Target, a glutaredoxin from Alphaproteobacteria: MPEIEIYTQRGCPFCVRAVALLESKKVPFKEINAPRGTQEREDAIRRSGGSTTVPQVFVGDRCLGGCDDLMSLERQGKLDAALGLGEN

Starting design, an 89-residue minibinder: QPYSFLSDIEIRMLREFIERELDDFESRYGKEFARYPGSENGKEKMVEFVREEFEEYAKSEESARFLEAFLALLREVLDERFRRLKKKR

This is the structural model for those sequences.
């Protein structure tokens, strides 16, 4: 299974919300601290194709997007599949 | 309430998050927060500072709604902490 990664920063309520959603799915994921001005933030920007905000969520090399994108996927019933849960 | 669309779990996690951030702030800067003149005015300045910090995150109607919900929770926690500080004195 591809690794699930979420880039976050301290003090960010959108990150808290995104992490809460991922935790509700009971999937293992890696949280990467990515404050502004760090290599980790530059990695998130590059891997997301230019998004400068956090959170940013990846499944392997695939970017699922930020908080809004995760919530949208969940509302559409598509998040489980994107995370590799259930049937393909 | 602006946060009524959030689940009880989301509300609990966000309130815990706010409490931790305020505790860290007080730990780093001492009791300057408790001495803030016009606590109501200081509260609203903090709320506006946070709003400005996350304006770029609120590009969609959903994220803007979430930001407002978070700010409402922040106001509640600040009110509660101010009342607690007044009682301890």

The site centers on the target's G11, C12, P13, F14 and V16, a largely nonpolar patch where a loop runs into a helix. The starting binder covers it with L14 and F17 from helix 1, F54 and Y57 from helix 3, and F66 and F70 from helix 4. Around the rim, the target's R10, R17 and R36 pair with acidic binder residues, while its D68 accepts hydrogen bonds from the binder's S60 and S63.

All structures and binding outcomes here are computed, not measured. Each step mutates the incumbent, the best design so far.

## Step 1: I9Q and E10I

The I9Q/E10I form of the binder is predicted to grip the target more tightly. Both positions lie in helix 1, and position 9 has no lasting target contact before or after. E10I trades a salt bridge to the target's R17 for a light touch on its A20. Farther off, the binder's Y57 gains a hydrogen bond to the target's Q9 and packing against C12, so the benefit may be indirect. Both mutations carry forward.

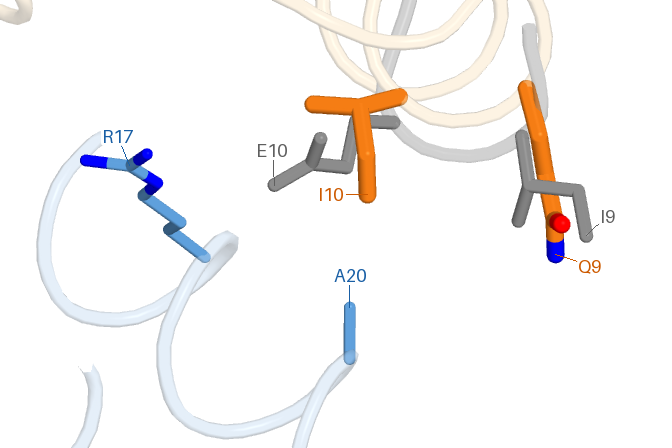
E10I and I9Q near the target's R17 and A20, with old side chains in gray, new ones in orange and target residues in blue. Dashes in these pictures mark polar contacts in a single prediction; a bond that most other predictions lack is treated as absent in the text.

## Step 2: L14A and E56A

With L14A and E56A, predicted binding deteriorates. In the incumbent, L14 rests against the target's V16, and E56 in helix 3 pairs with the target's R36 while lying against T53. Alanine keeps none of these contacts. Either loss could explain the result, and the incumbent stays.

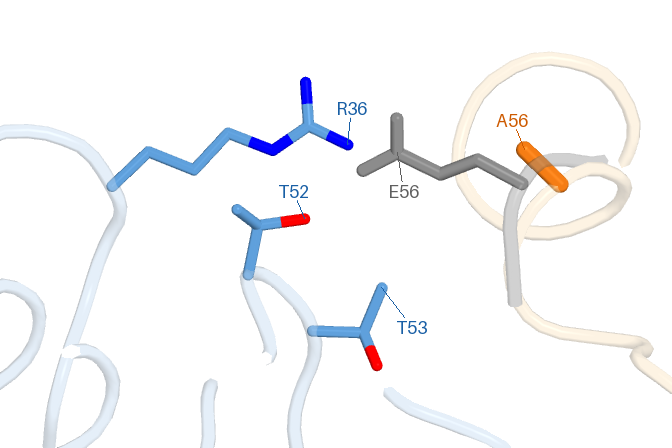
E56A beside the target's R36, T52 and T53.

## Step 3: D24T and E53D

D24T and E53D together are predicted to leave binding about unchanged. At binder loop position 24, a salt bridge to the target's R10 becomes a hydrogen bond. In helix 3, the shorter D53 keeps the salt bridge to the target's R36 and adds a backbone hydrogen bond. Both arginines still have partners, which may explain the tie. Neither mutation is kept.

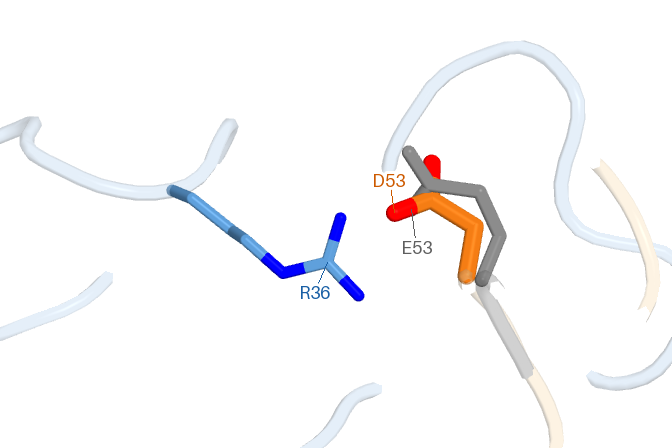
E53D beside the target's R36.

## Step 4: M46L and F54Y

Once M46L and F54Y enter helix 3, the design becomes a weaker binder in the model. Position 46 stays off the interface. Y54 still covers the target's C12, P13 and F14, and adds hydrogen bonds to Q9 and the backbone of G11 and C12, but the binder's Y57 loses contact with C12. Burying a hydroxyl means stripping away its water, a cost the new bonds may not repay. The incumbent stays.

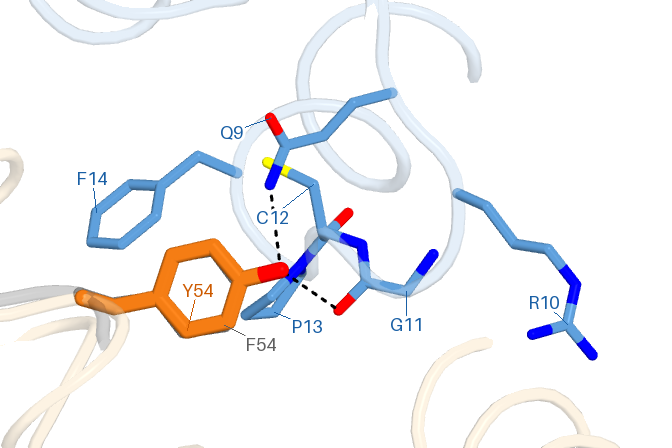
F54Y against the target's stretch from Q9 to F14.

## Step 5: L6D and F17Y

For the L6D/F17Y variant, computed binding is roughly at parity with the incumbent. L6D, in a loop, removes only a glancing contact with the target's R17. Y17 stays against the target's G11 and V16 and hydrogen-bonds to the G11 backbone, but leaves C12 and P13. These changes plausibly cancel, and the pair is dropped.

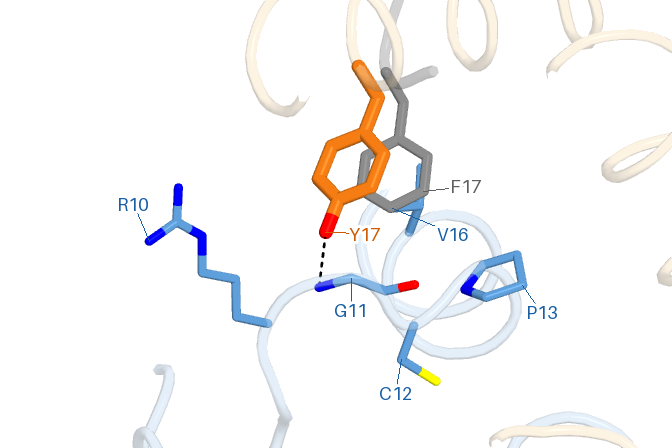
F17Y with the target's R10, G11, C12, P13 and V16.

## Step 6: E21W and R28Y

The E21W/R28Y form is expected to hold the target less tightly. In helix 1, E21 lies against the target's G11, whereas the bulky W21 only grazes R10 and G11. In helix 2, R28Y removes a positive charge near the target's R10, which in principle should help. Poorer packing may outweigh that relief, since the binder's F17 and F54 lose the target's P13 and F14, respectively. The incumbent stays.

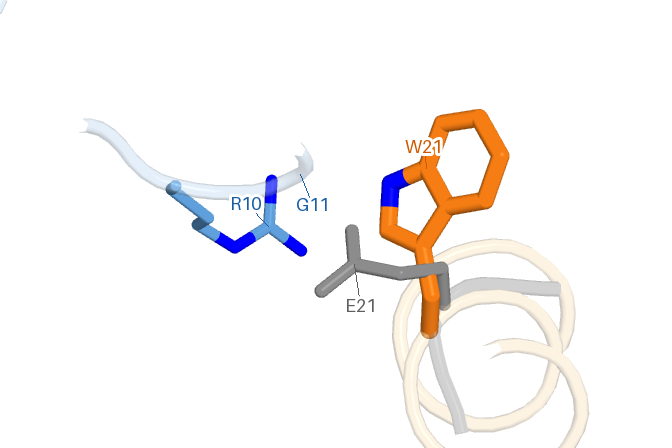
E21W near the target's R10 and G11.

## Step 7: F17H and E21Q

With F17H and E21Q, modelled binding holds about steady. Like tyrosine, H17 hydrogen-bonds to the target's G11 backbone and keeps V16 while giving up C12 and P13. Q21 meets the target's G11 as glutamate does. Phenylalanine at 17 and a charge at 21 both seem dispensable here, though neither mutation is kept.

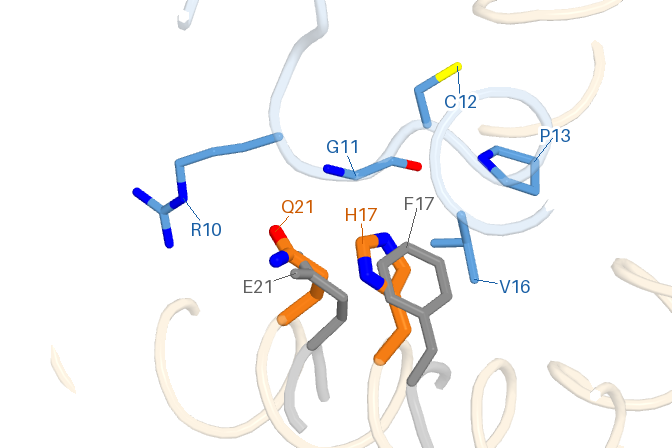
F17H and E21Q with the target's R10 to P13 and V16.

## Step 8: Y57F and S60T

Y57F and S60T are predicted to weaken binding. F57 still contacts the target's C12, F14, T53 and V54, but has no hydroxyl to bond with Q9. In the following binder loop, T60 keeps the hydrogen bond to the target's D68 and adds packing against it. The missing hydroxyl is a plausible cause, although threonine's extra methyl may also fit poorly. The incumbent stays.

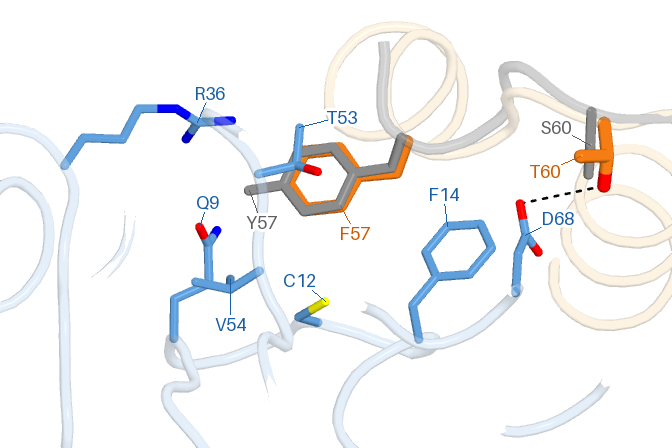
Y57F and S60T with target residues including Q9, C12, F14 and D68.

## Step 9: A58H and E62H

Introducing A58H and E62H gives a weaker predicted binder. Loop position 58 loses its faint contact with the target's F14. In helix 4, the incumbent's E62 forms a salt bridge with the target's R75, which H62 replaces with a hydrogen bond and packing. The binder's Y57 also loses its bond to the target's Q9, another hint that this bond matters. The pair is dropped.

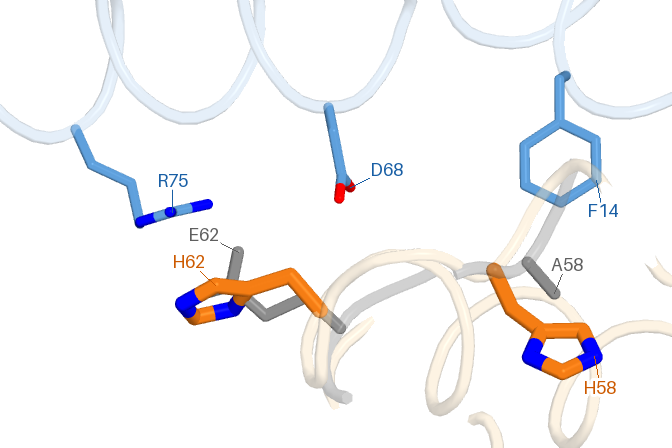
E62H and A58H with the target's F14, D68 and R75.

## Step 10: L14N and F54V

For L14N with F54V, the result is a large loss in predicted binding. The model cannot place this variant reliably, so its contacts are unknown. In the incumbent, L14 covers the target's V16, and F54 covers its C12, P13 and F14. Making one side chain polar and the other smaller probably leaves too little nonpolar surface for this patch. The incumbent stays.

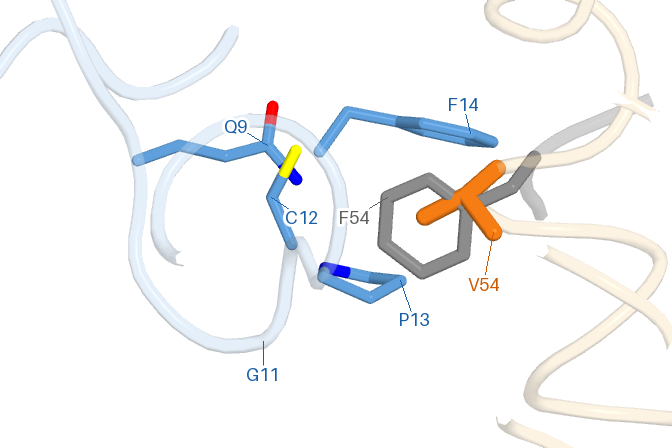
F54V with the target's Q9 and G11 to F14.

## Step 11: F17W and E53T

The F17W/E53T form grips far less tightly in the model. W17 touches the target's G11 and V16 but not C12 or P13, and lacks the backbone hydrogen bond that tyrosine and histidine make. T53 gives up the salt bridge to the target's R36, which aspartate preserves. Excess bulk, the lost charge pair or both may be responsible. Neither mutation is kept.

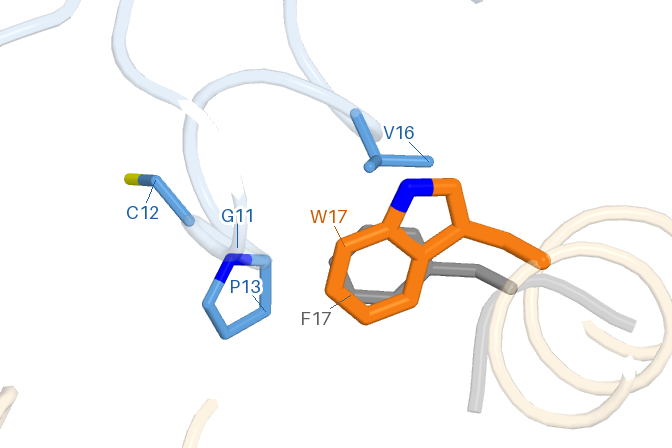
F17W with the target's G11, C12, P13 and V16.

## Step 12: L14A and Y57Q

With L14A and Y57Q, predicted binding deteriorates sharply. A14 only brushes the target's V16. Q57 retains the target's F14 and T53 but loses C12, V54 and the hydrogen bond to Q9. Step 2 also contains L14A and loses less, suggesting that Y57Q costs more than E56A, perhaps because glutamine cannot match a broad ring. The incumbent stays.

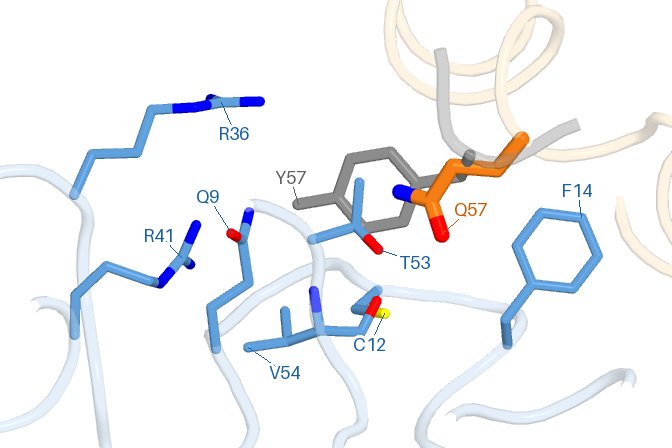
Y57Q with target residues including Q9, C12, F14, T53 and V54.

## Step 13: E21G and S60I

E21G and S60I are predicted to weaken binding greatly. G21 loses contact with the target's G11, and glycine tends to destabilize a helix. I60 sits against the target's D68 without serine's hydrogen bond, putting hydrocarbon beside a charge. Either effect could be costly, and the pair is dropped.

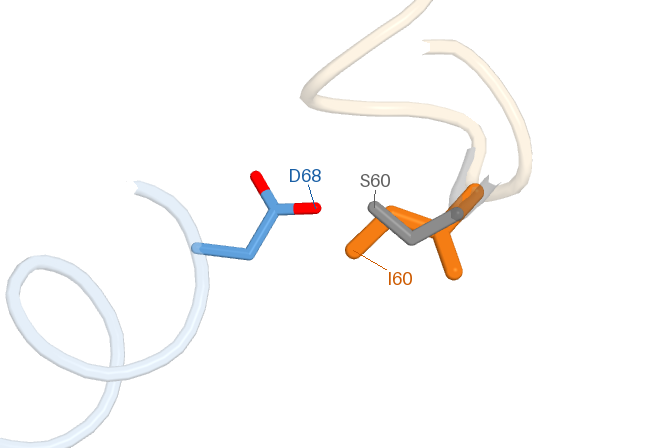
S60I beside the target's D68.

## Step 14: F54G and Y57M

Once F54G and Y57M are introduced, the design is expected to be a far weaker binder. No trustworthy bound arrangement emerges. Helix 3 loses the rings that cover the target's C12 to F14, T53 and V54, along with the hydroxyl that reaches Q9. This probably removes the core of the interface. The incumbent stays.

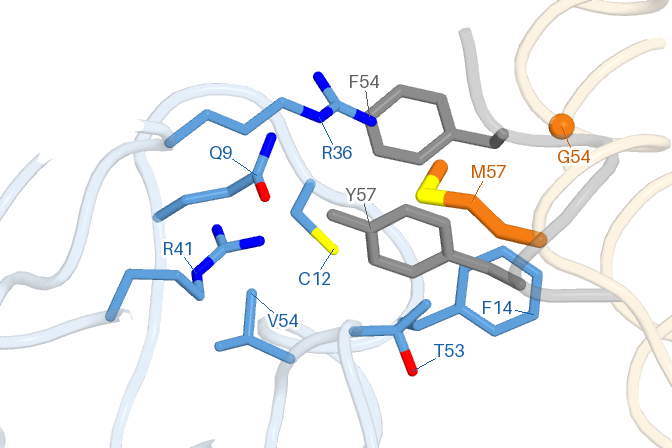
Y57M and F54G laid onto the incumbent's pose, with target residues including Q9, C12, F14, T53 and V54.

## Step 15: F17A and F25K

For F17A with F25K, the result is a large gain in predicted binding. Where F17 spans the target's G11, C12, P13 and V16, A17 merely grazes V16. Loop position 25 has no lasting target contact in either form.

The new contacts appear elsewhere: the binder's L14 reaches the target's P13, its E21 lies against the target's R10, and its Y29 hydrogen-bonds to the target's G11 backbone. The binder's R28 also leaves the like-charged R10, although F54 loses the target's F14. Removing the bulky rings may let helices 1 and 2 settle better around the target loop, but neither mutation can be credited alone. Both carry forward into the new incumbent.

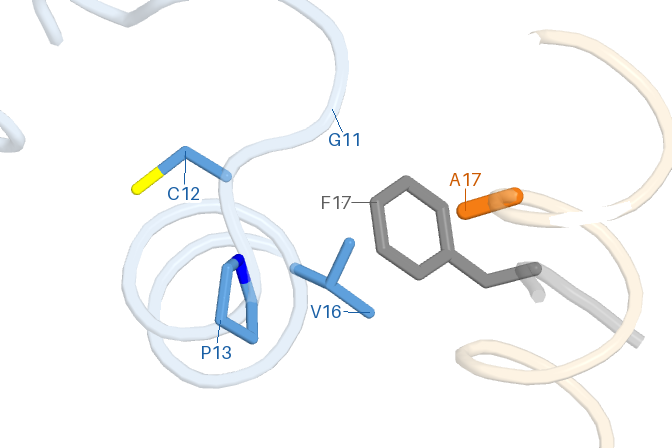
F17A with the target's G11, C12, P13 and V16.

## Step 16: R20A and F54Y

The R20A/F54Y form is predicted to grip far less tightly than the new incumbent. Position 20 in helix 1 only skims the target's R10 either way. Y54 again bonds to the target's Q9 and the backbone of G11 and C12, while the binder's Y57 loses Q9 and C12, and its E53 loses a backbone hydrogen bond to the target's R36. The added hydroxyl seems to compete with Y57 for partners. The pair is dropped.

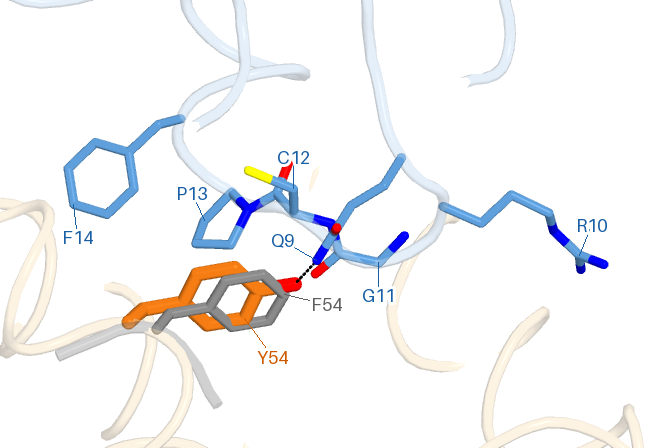
F54Y beside the target's Q9 to F14.

## Step 17: F54Y and Y57Q

With F54Y and Y57Q, computed binding deteriorates. Y54 bonds to the target's Q9 and G11 backbone. Q57 finds the target's V54 backbone but gives up hydrogen bonds to Q9 and R41 and packing against C12 and R36. The binder's S60 also releases the target's D68. The new polar contacts apparently fall short of replacing the old ones, though they do not explain why the loss is smaller than in step 16. The incumbent stays.

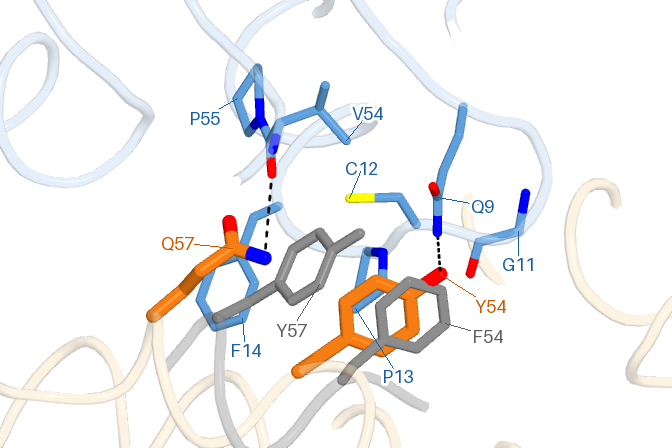
F54Y and Y57Q with the target's Q9, G11 to F14, V54 and P55.

## What the target wants

The best design carries I9Q, E10I, F17A and F25K. It is predicted to bind far better than the start, with a confidently modelled interface.

Final sequence: QPYSFLSDQIIRMLREAIERELDDKESRYGKEFARYPGSENGKEKMVEFVREEFEEYAKSEESARFLEAFLALLREVLDERFRRLKKKR

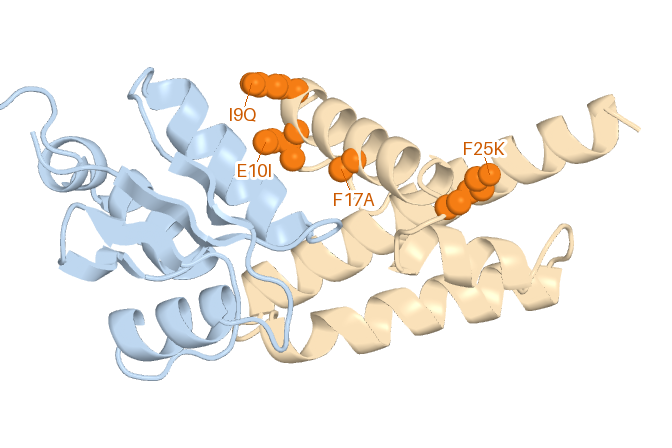
The final complex, with the target in pale blue, the binder in pale orange and side chains that differ from the start as orange spheres.

Because mutations come in pairs, preferences at single positions remain inferences. The predictions favor an aromatic core on binder helix 3: phenylalanine at 54 over the target's G11 to P13, and tyrosine at 57, whose ring packs broadly while it hydrogen-bonds to the target's Q9 and R41. The binder's L14 and the untested M13, F66 and F70 complete the nonpolar cover.

At the rim, they favor an acid at binder position 53 for the target's R36, serine at 60 for its D68, and acidic or polar side chains at 21 and 24 near its R10. Alanine at binder position 17 with lysine at 25 does best, with Y29 then reaching the target's G11 backbone.

The binder changes to avoid, by these predictions, are shrinking 14, removing the ring at 54 or 57, adding a hydroxyl at 54, and removing the one at 57. Tryptophan at 17 or 21, glycine at 21 and branched side chains at 60 also appear only in variants with weaker predicted binding.